Interviewer: What is the target, and where does the binder sit?

Designer: It is a DUF4911 domain-containing protein from Flammeovirga. The site spans helices and neighbouring strands, mixing hydrophobic and charged side chains. An 88-residue minibinder lies against it using its first and fourth helices. Every structure here, and the effect of every mutation, comes from computation rather than measurement.

Interviewer: The target sequence is: MSIYHSLFDLMLGKWMLFHNKNYPSGKILKITTAWIDYLNTYQLSITIQQTEQESTLVRIPLEYDSEDYYIKLLRGSLGVLFDSKEELDEELVSQH

The starting binder, our first incumbent, is: MSPRKQRVLELLVKGMTGVARASYRGSNAGMIRVLEETEAELKPVSLKFARLVKELIDIVKGTPLNNAEMHEVIVDYMVELLKKLFAE

Structure prediction before any mutation:
């Protein structure tokens, strides 16, 4: 059993606000990784639910070292995780 | 993974995400408060990991750190705690 699968499971249901504002904010439904040959690196794929009816697949190419991508989520380098929609919404209002 | 090990994992991840949130809001005191809550929740589950978190609290209280420096010290230490947990 992969250590990283256990960590991703604990992040499911959290509410993500990405530092990169081109990515939508919302509830994390799924996190996966895959090697992408033409990029010569791993890609982190995060499914973000913005509304009950709308979700988006966010694809983030990573540096070669595969051990970094779950750490990037935990370190907060990709964005901030909130425990509830209310907390995320409060942050979005304060930022405009 | 044992229920005890799973609970320690849950508490460490909760602490790391709470620290990142406090750091994002610019609150050094908030980061320390999250660590104190993490230590307290760990005590009934693992005295080993509770003591390790207490040592981190003592380090960051004893060192003049700005917000980004404190966050980095905490995250680096807690990543090592995760590695230690998975090595058991």
């Amino acid at each position: 059993m992969s250590i990283y699968h256990s960590l991703f499971d604990l992040m499911l249901g959290k509410w993500m606000l990405f530092h990169n504002k081109n990515y939508p904010s919302g509830k994390i439904l799924k996190i996966t990784t895959a090697w992408i040959d033409y990029l010569n690196t791993y890609q982190l794929s995060i499914t973000i639910q913005q509304t009950e009816q709308e979700s988006t697949l966010v694809r983030i190419p990573l540096e070669y070292d595969s051990e970094d991508y779950y750490i990037k989520l935990l370190r907060g380098s990709l964005g901030v995780l909130f425990d509830s929609k209310e907390e995320l919404d409060e942050e979005l209002v304060s930022q405009h | 993974m044992s229920p005890r090990k799973q609970r320690v994992l849950e508490l460490l991840v909760k602490g790391m995400t709470g620290v990142a949130r406090a750091s994002y809001r610019g609150s050094n005191a908030g980061m320390i408060r999250v660590l104190e809550e993490t230590e307290a929740e760990l005590k009934p589950v693992s005295l080993k990991f509770a003591r390790l978190v207490k040592e981190l609290i003592d380090i960051v209280k004893g060192t003049p750190l700005n917000n980004a420096e404190m966050h980095e010290v905490i995250v680096d230490y807690m990543v090592e705690l995760l590695k230690k947990l998975f090595a058991e």

What comes of changing binder Met1 to Phe and Arg21 to Val?

Designer: The pair ranks about the same, and only a variant that ranks better replaces the incumbent. On helix 1, Arg21 rests against target Val80 and Phe82, hydrogen-bonds to the Leu81 backbone and forms a salt bridge with Asp83. Valine keeps only the packing, suggesting those polar links are dispensable. Phe1 loses methionine's faint touch on target Ser6.

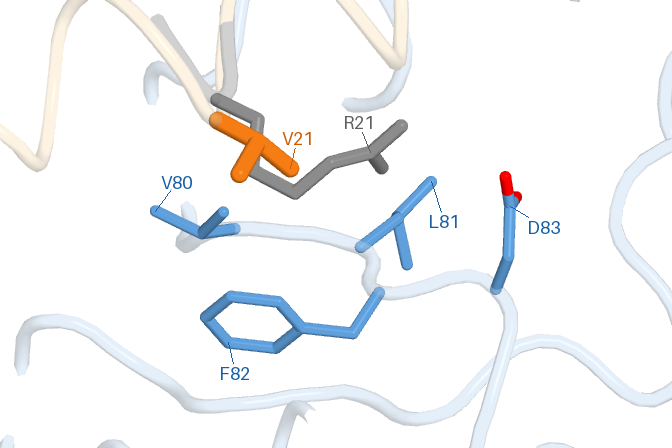
Binder Arg21 to Val beside target Val80, Leu81, Phe82 and Asp83, with the old side chain gray, the new orange and target residues blue. Throughout, dashed lines are the polar contacts of just the one model drawn; some don't hold up in repeat predictions, and the text doesn't count them.

Interviewer: What about Leu9 to Gln with Val13 to Leu?

Designer: That trial ranks far worse. Both original helix 1 residues contact target Leu10, while the variant cannot be placed reliably. Putting a polar group in a hydrophobic patch may be costly, but the two mutations cannot be separated.

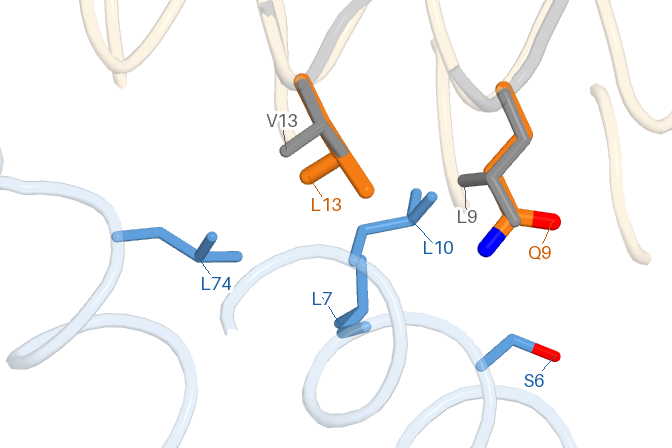
Binder Leu9 to Gln and Val13 to Leu, with target Ser6, Leu7, Leu10 and Leu74.

Interviewer: And Val75 to Gln with Val79 to Thr, on helix 4?

Designer: Together they outperform the incumbent in silico, and both carry forward. Gln75 lies against target Arg75 and Thr79 against target Ile71, just as the valines do. More polar side chains might suit a partly exposed edge, but the contacts do not explain the gain.

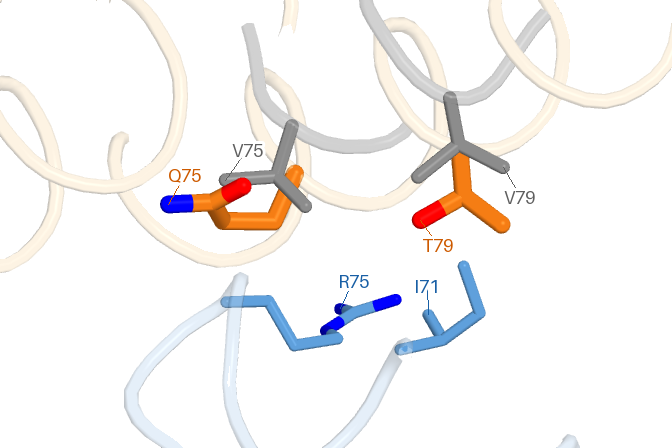
Binder Val75 to Gln and Val79 to Thr, with target Ile71 and Arg75.

Interviewer: How does Tyr24 to His fare, on helix 1?

Designer: Predicted affinity is essentially unchanged, so tyrosine stays. It touches target His19, Val80 and Glu91 and hydrogen-bonds to Gln95. Histidine keeps the Val80 and Glu91 contacts and bonds to Glu91 instead, so another polar ring seems able to serve.

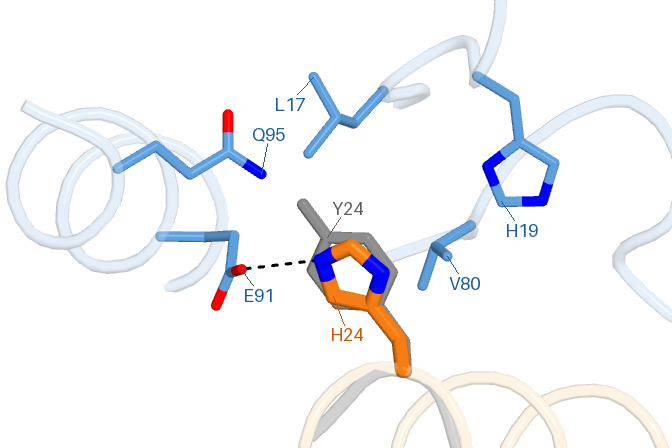
Binder Tyr24 to His among target Leu17, His19, Val80, Glu91 and Gln95.

Interviewer: And Tyr24 to Ala with Glu72 to Arg?

Designer: This variant is predicted to bind far more weakly, with no dependable placement. Alanine removes the ring that meets target His19, Val80 and Glu91, while arginine puts a like charge where helix 4's Glu72 pairs with target Arg75. Either could be responsible.

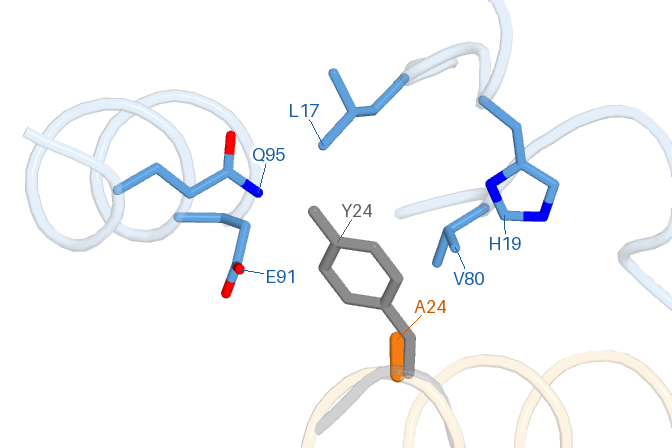
Binder Tyr24 to Ala, overlaid on the earlier design's pose, with target Leu17, His19, Val80, Glu91 and Gln95.

Interviewer: What does Phe86 to Asp do?

Designer: It is expected to enhance affinity, and it joins the incumbent. At the end of helix 4, phenylalanine simply leans on target Ile3. Aspartate contacts target Ile3 and Tyr4 and hydrogen-bonds to the Ile3 backbone. It plausibly caps the start of that target helix, where free amide groups welcome a carboxylate. Binder Met1 and Leu9 also gain contacts nearby.

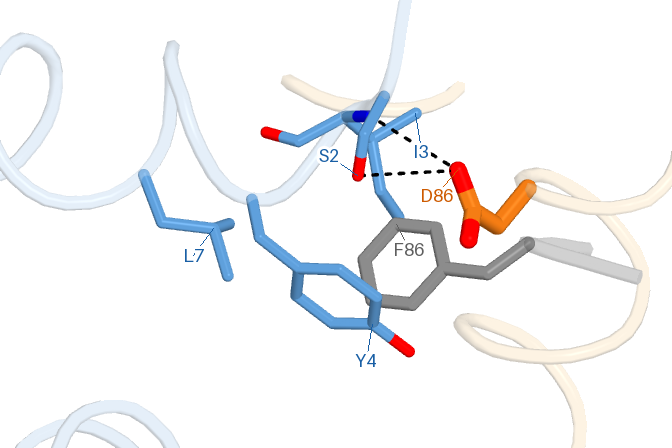
Binder Phe86 to Asp near target Ser2, Ile3, Tyr4 and Leu7.

Interviewer: And Arg25 to Gln, on helix 1?

Designer: It ranks level with the incumbent, so arginine remains. A salt bridge to target Glu91 gives way to glancing contact with target Phe82 and Glu91, suggesting the bridge is not essential.

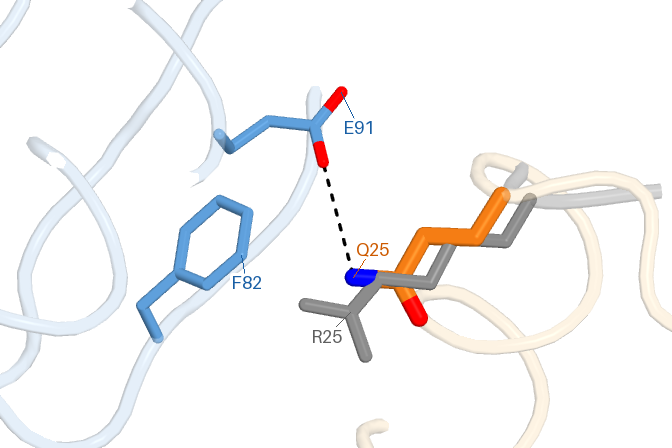
Binder Arg25 to Gln beside target Phe82 and Glu91.

Interviewer: What happens with Arg21 to Pro and Leu85 to Ile?

Designer: They underperform badly in silico. Proline gives up arginine's contacts from target Val80 to Asp83, and binder Leu9, Tyr24 and His71 lose contacts too. Proline may distort helix 1. Residue 85, on helix 4, has no lasting target contact in either form, though it could matter indirectly.

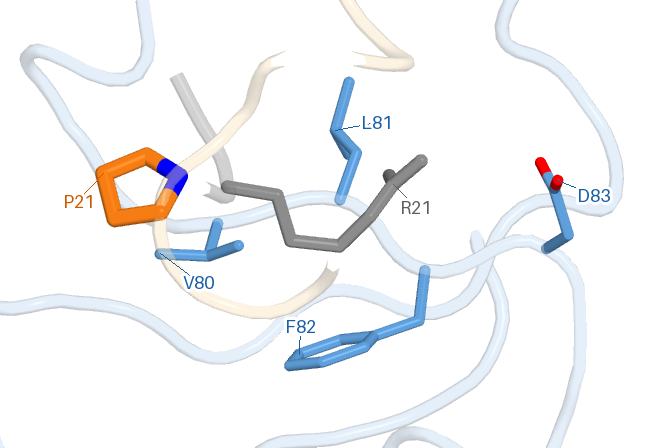
Binder Arg21 to Pro, with target Val80, Leu81, Phe82 and Asp83.

Interviewer: And Glu10 to Leu with Arg21 to Met?

Designer: That pair ranks far worse. On helix 1, the new leucine loses glutamate's contact with target Leu10. Methionine keeps the packing against target Val80 and Phe82 without arginine's polar links. Valine does likewise at no apparent cost, so those lost links alone do not explain the drop.

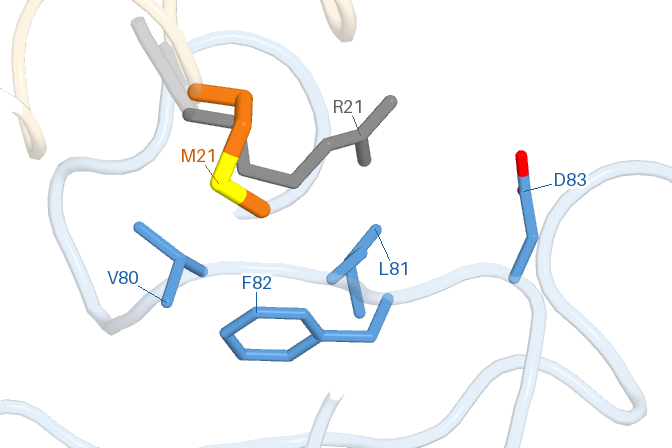
Binder Arg21 to Met, with target Val80, Leu81, Phe82 and Asp83.

Interviewer: What about Arg21 to Gly alone?

Designer: It is expected to reduce affinity. Arginine's packing and polar links shrink to a brush with target Val80. Given the valine result, lost packing or a floppier helix is the likelier cause.

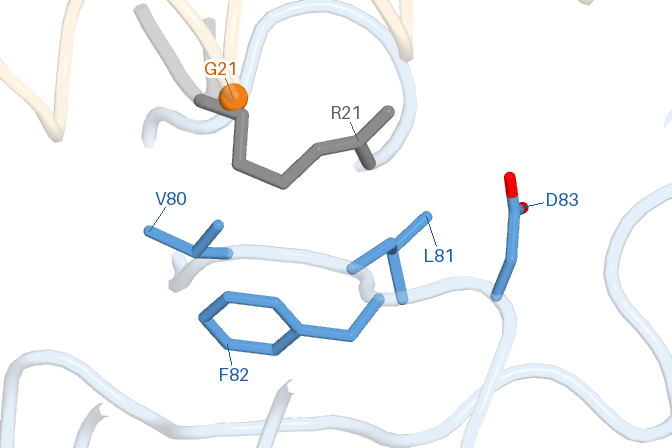
Binder Arg21 to Gly, with target Val80, Leu81, Phe82 and Asp83.

Interviewer: How do Glu10 to Leu and Leu85 to Ile fare together?

Designer: They rank worse. Here binder residue 10 touches target Leu10 before and after, and residue 85 stays off the interface, so the contacts offer no explanation. These mutations may also contribute to the losses in the proline and methionine trials.

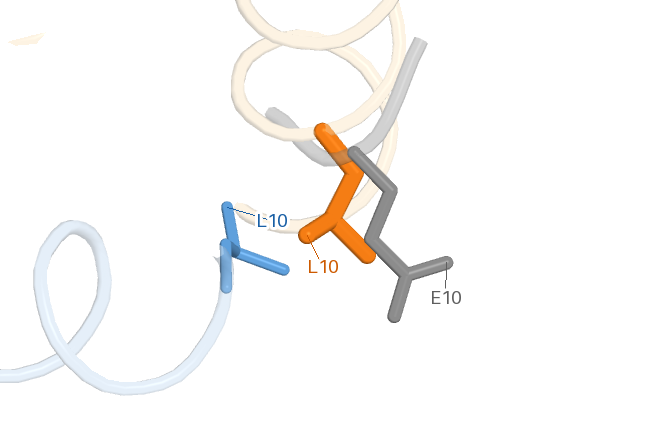
Binder Glu10 to Leu beside target Leu10.

Interviewer: And Leu82 to Val, on helix 4?

Designer: The variant is predicted to bind more weakly. Leucine sits against target Ile3, which the shorter valine hardly reaches, and binder Glu72 loses its salt bridge to target Arg75. Reach appears to matter here.

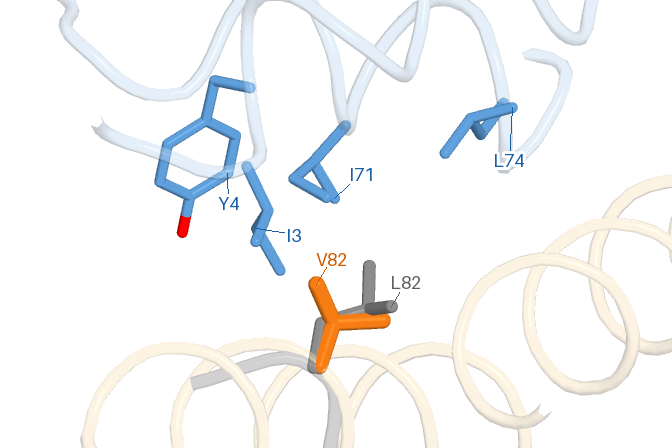
Binder Leu82 to Val, with target Ile3, Tyr4, Ile71 and Leu74.

Interviewer: What of Val13 to Phe with Phe49 to Tyr?

Designer: This pair ranks better and becomes the incumbent. Val13 meets target Leu10 and Leu74, and phenylalanine extends that to Met11 and Lys14. Residue 49, on helix 3, makes no stable target contact either way. The larger ring filling a hydrophobic surface is a plausible cause, but it is not tested alone.

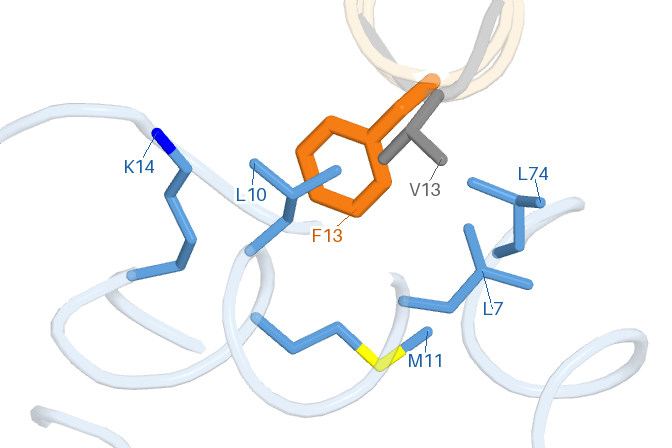
Binder Val13 to Phe among target Leu7, Leu10, Met11, Lys14 and Leu74.

Interviewer: And Leu9 to Phe?

Designer: It underperforms in silico. Leucine contacts target Ile3, Ser6 and Leu7, while the ring trades Ser6 for Tyr4 and Leu10. Meanwhile, binder Phe13 loses target Lys14, and binder His71 loses its hydrogen bond to the target Arg75 backbone. The extra bulk may shift the interface.

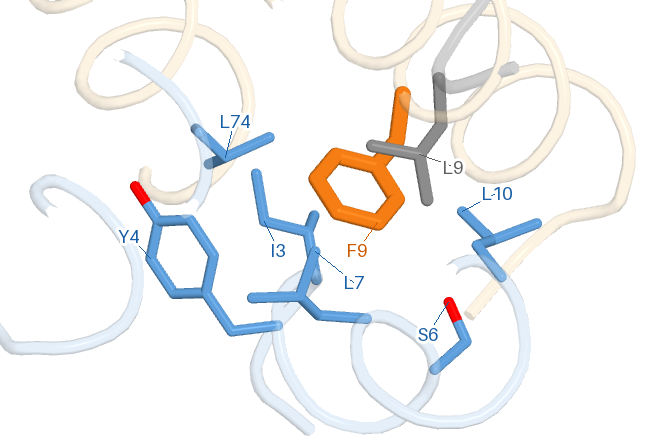
Binder Leu9 to Phe, with target Ile3, Tyr4, Ser6, Leu7, Leu10 and Leu74.

Interviewer: What about Arg25 to Tyr with Asp86 to Leu?

Designer: The combination is expected to reduce affinity. Tyr25 replaces the salt bridge to target Glu91 with a hydrogen bond and packing. Leu86 still touches target Ile3, but its side chain cannot bond to the backbone, and binder Leu82 loses its contact there.

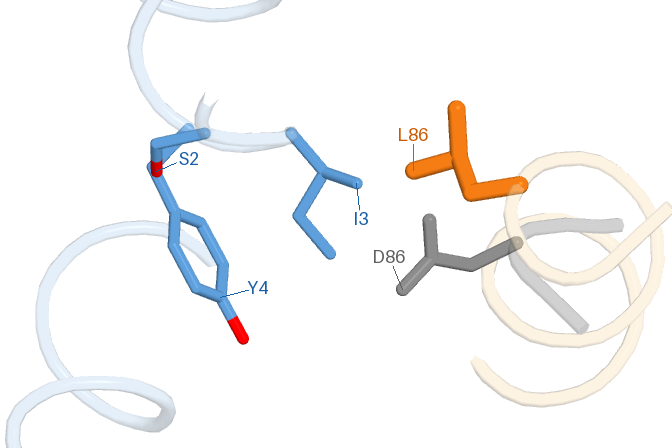
Binder Asp86 to Leu near target Ser2, Ile3 and Tyr4.

Interviewer: And Arg25 to Tyr by itself?

Designer: The ranking barely moves, so the incumbent stands. Tyrosine again swaps the salt bridge for a hydrogen bond, lying against target Glu91 and Phe82. That points to Asp86 to Leu as the liability in the previous trial, probably through the lost backbone bond.

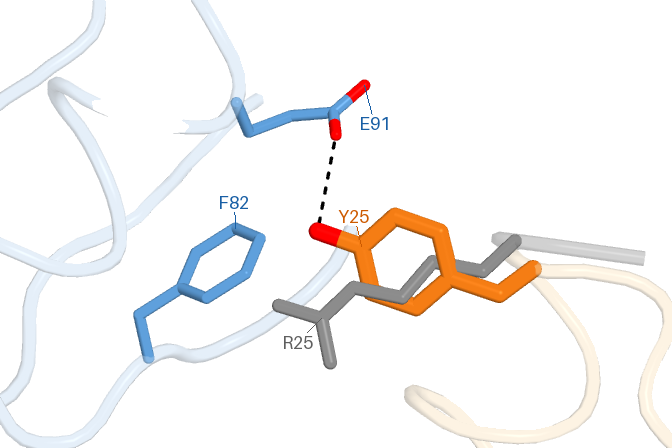
Binder Arg25 to Tyr beside target Phe82 and Glu91.

Interviewer: How about Glu72 to Asp with Leu82 to Glu?

Designer: That variant ranks worse. The shorter Asp72 loses the salt bridge to target Arg75, and Glu82 takes it up, abandoning leucine's contact with target Ile3. Binder Phe13 and Met16 also leave target Leu74. The relocated bridge apparently cannot make up for lost hydrophobic packing, though neither mutation is isolated.

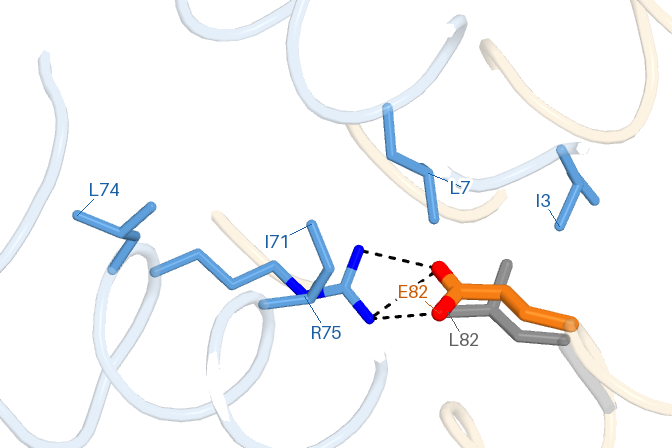
Binder Leu82 to Glu, with target Ile3, Leu7, Ile71, Leu74 and Arg75.

Interviewer: Which design is best overall?

Designer: The one carrying Val13 to Phe, Phe49 to Tyr, Val75 to Gln, Val79 to Thr and Phe86 to Asp. It ranks far better than the start, with a confidently predicted interface. Its sequence is: MSPRKQRVLELLFKGMTGVARASYRGSNAGMIRVLEETEAELKPVSLKYARLVKELIDIVKGTPLNNAEMHEVIQDYMTELLKKLDAE

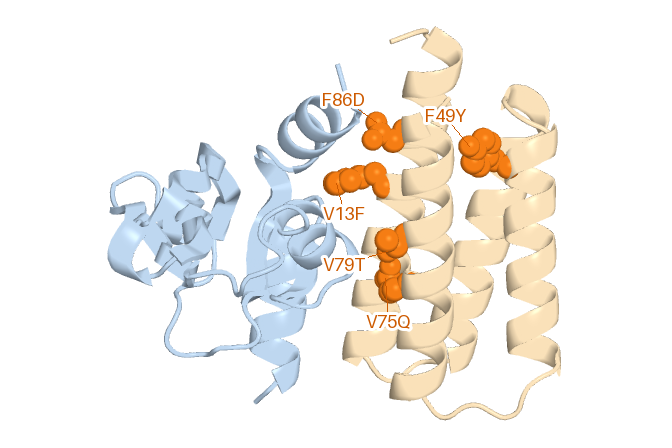
The final complex, with the target pale blue, the binder pale orange and side chains that differ from the start as orange spheres.

Interviewer: So what does this target want from a binder?

Designer: The predictions favor fitted hydrophobic side chains against target Ile3, Leu7, Leu10 and Leu74: leucine at binder positions 9 and 82, and probably phenylalanine at 13. They favor aspartate at 86, bonded to the target Ile3 backbone, and accept either polar ring, tyrosine or histidine, at 24. Position 21 seems to need packing near target Phe82, with arginine or valine serving, while 25 is tolerant. Around target Arg75, the best design keeps binder His71, Glu72 and Asp76, with Gln75 and Thr79 favored as a pair.

On the binder, the predictions argue against glycine at 21, extra bulk at 9, a shorter side chain at 82 and a hydrophobic one at 86. From paired mutations only, they also caution against proline or methionine at 21, glutamine at 9, leucine at 10, alanine at 24, glutamate at 82 and shortening or reversing the charge of Glu72.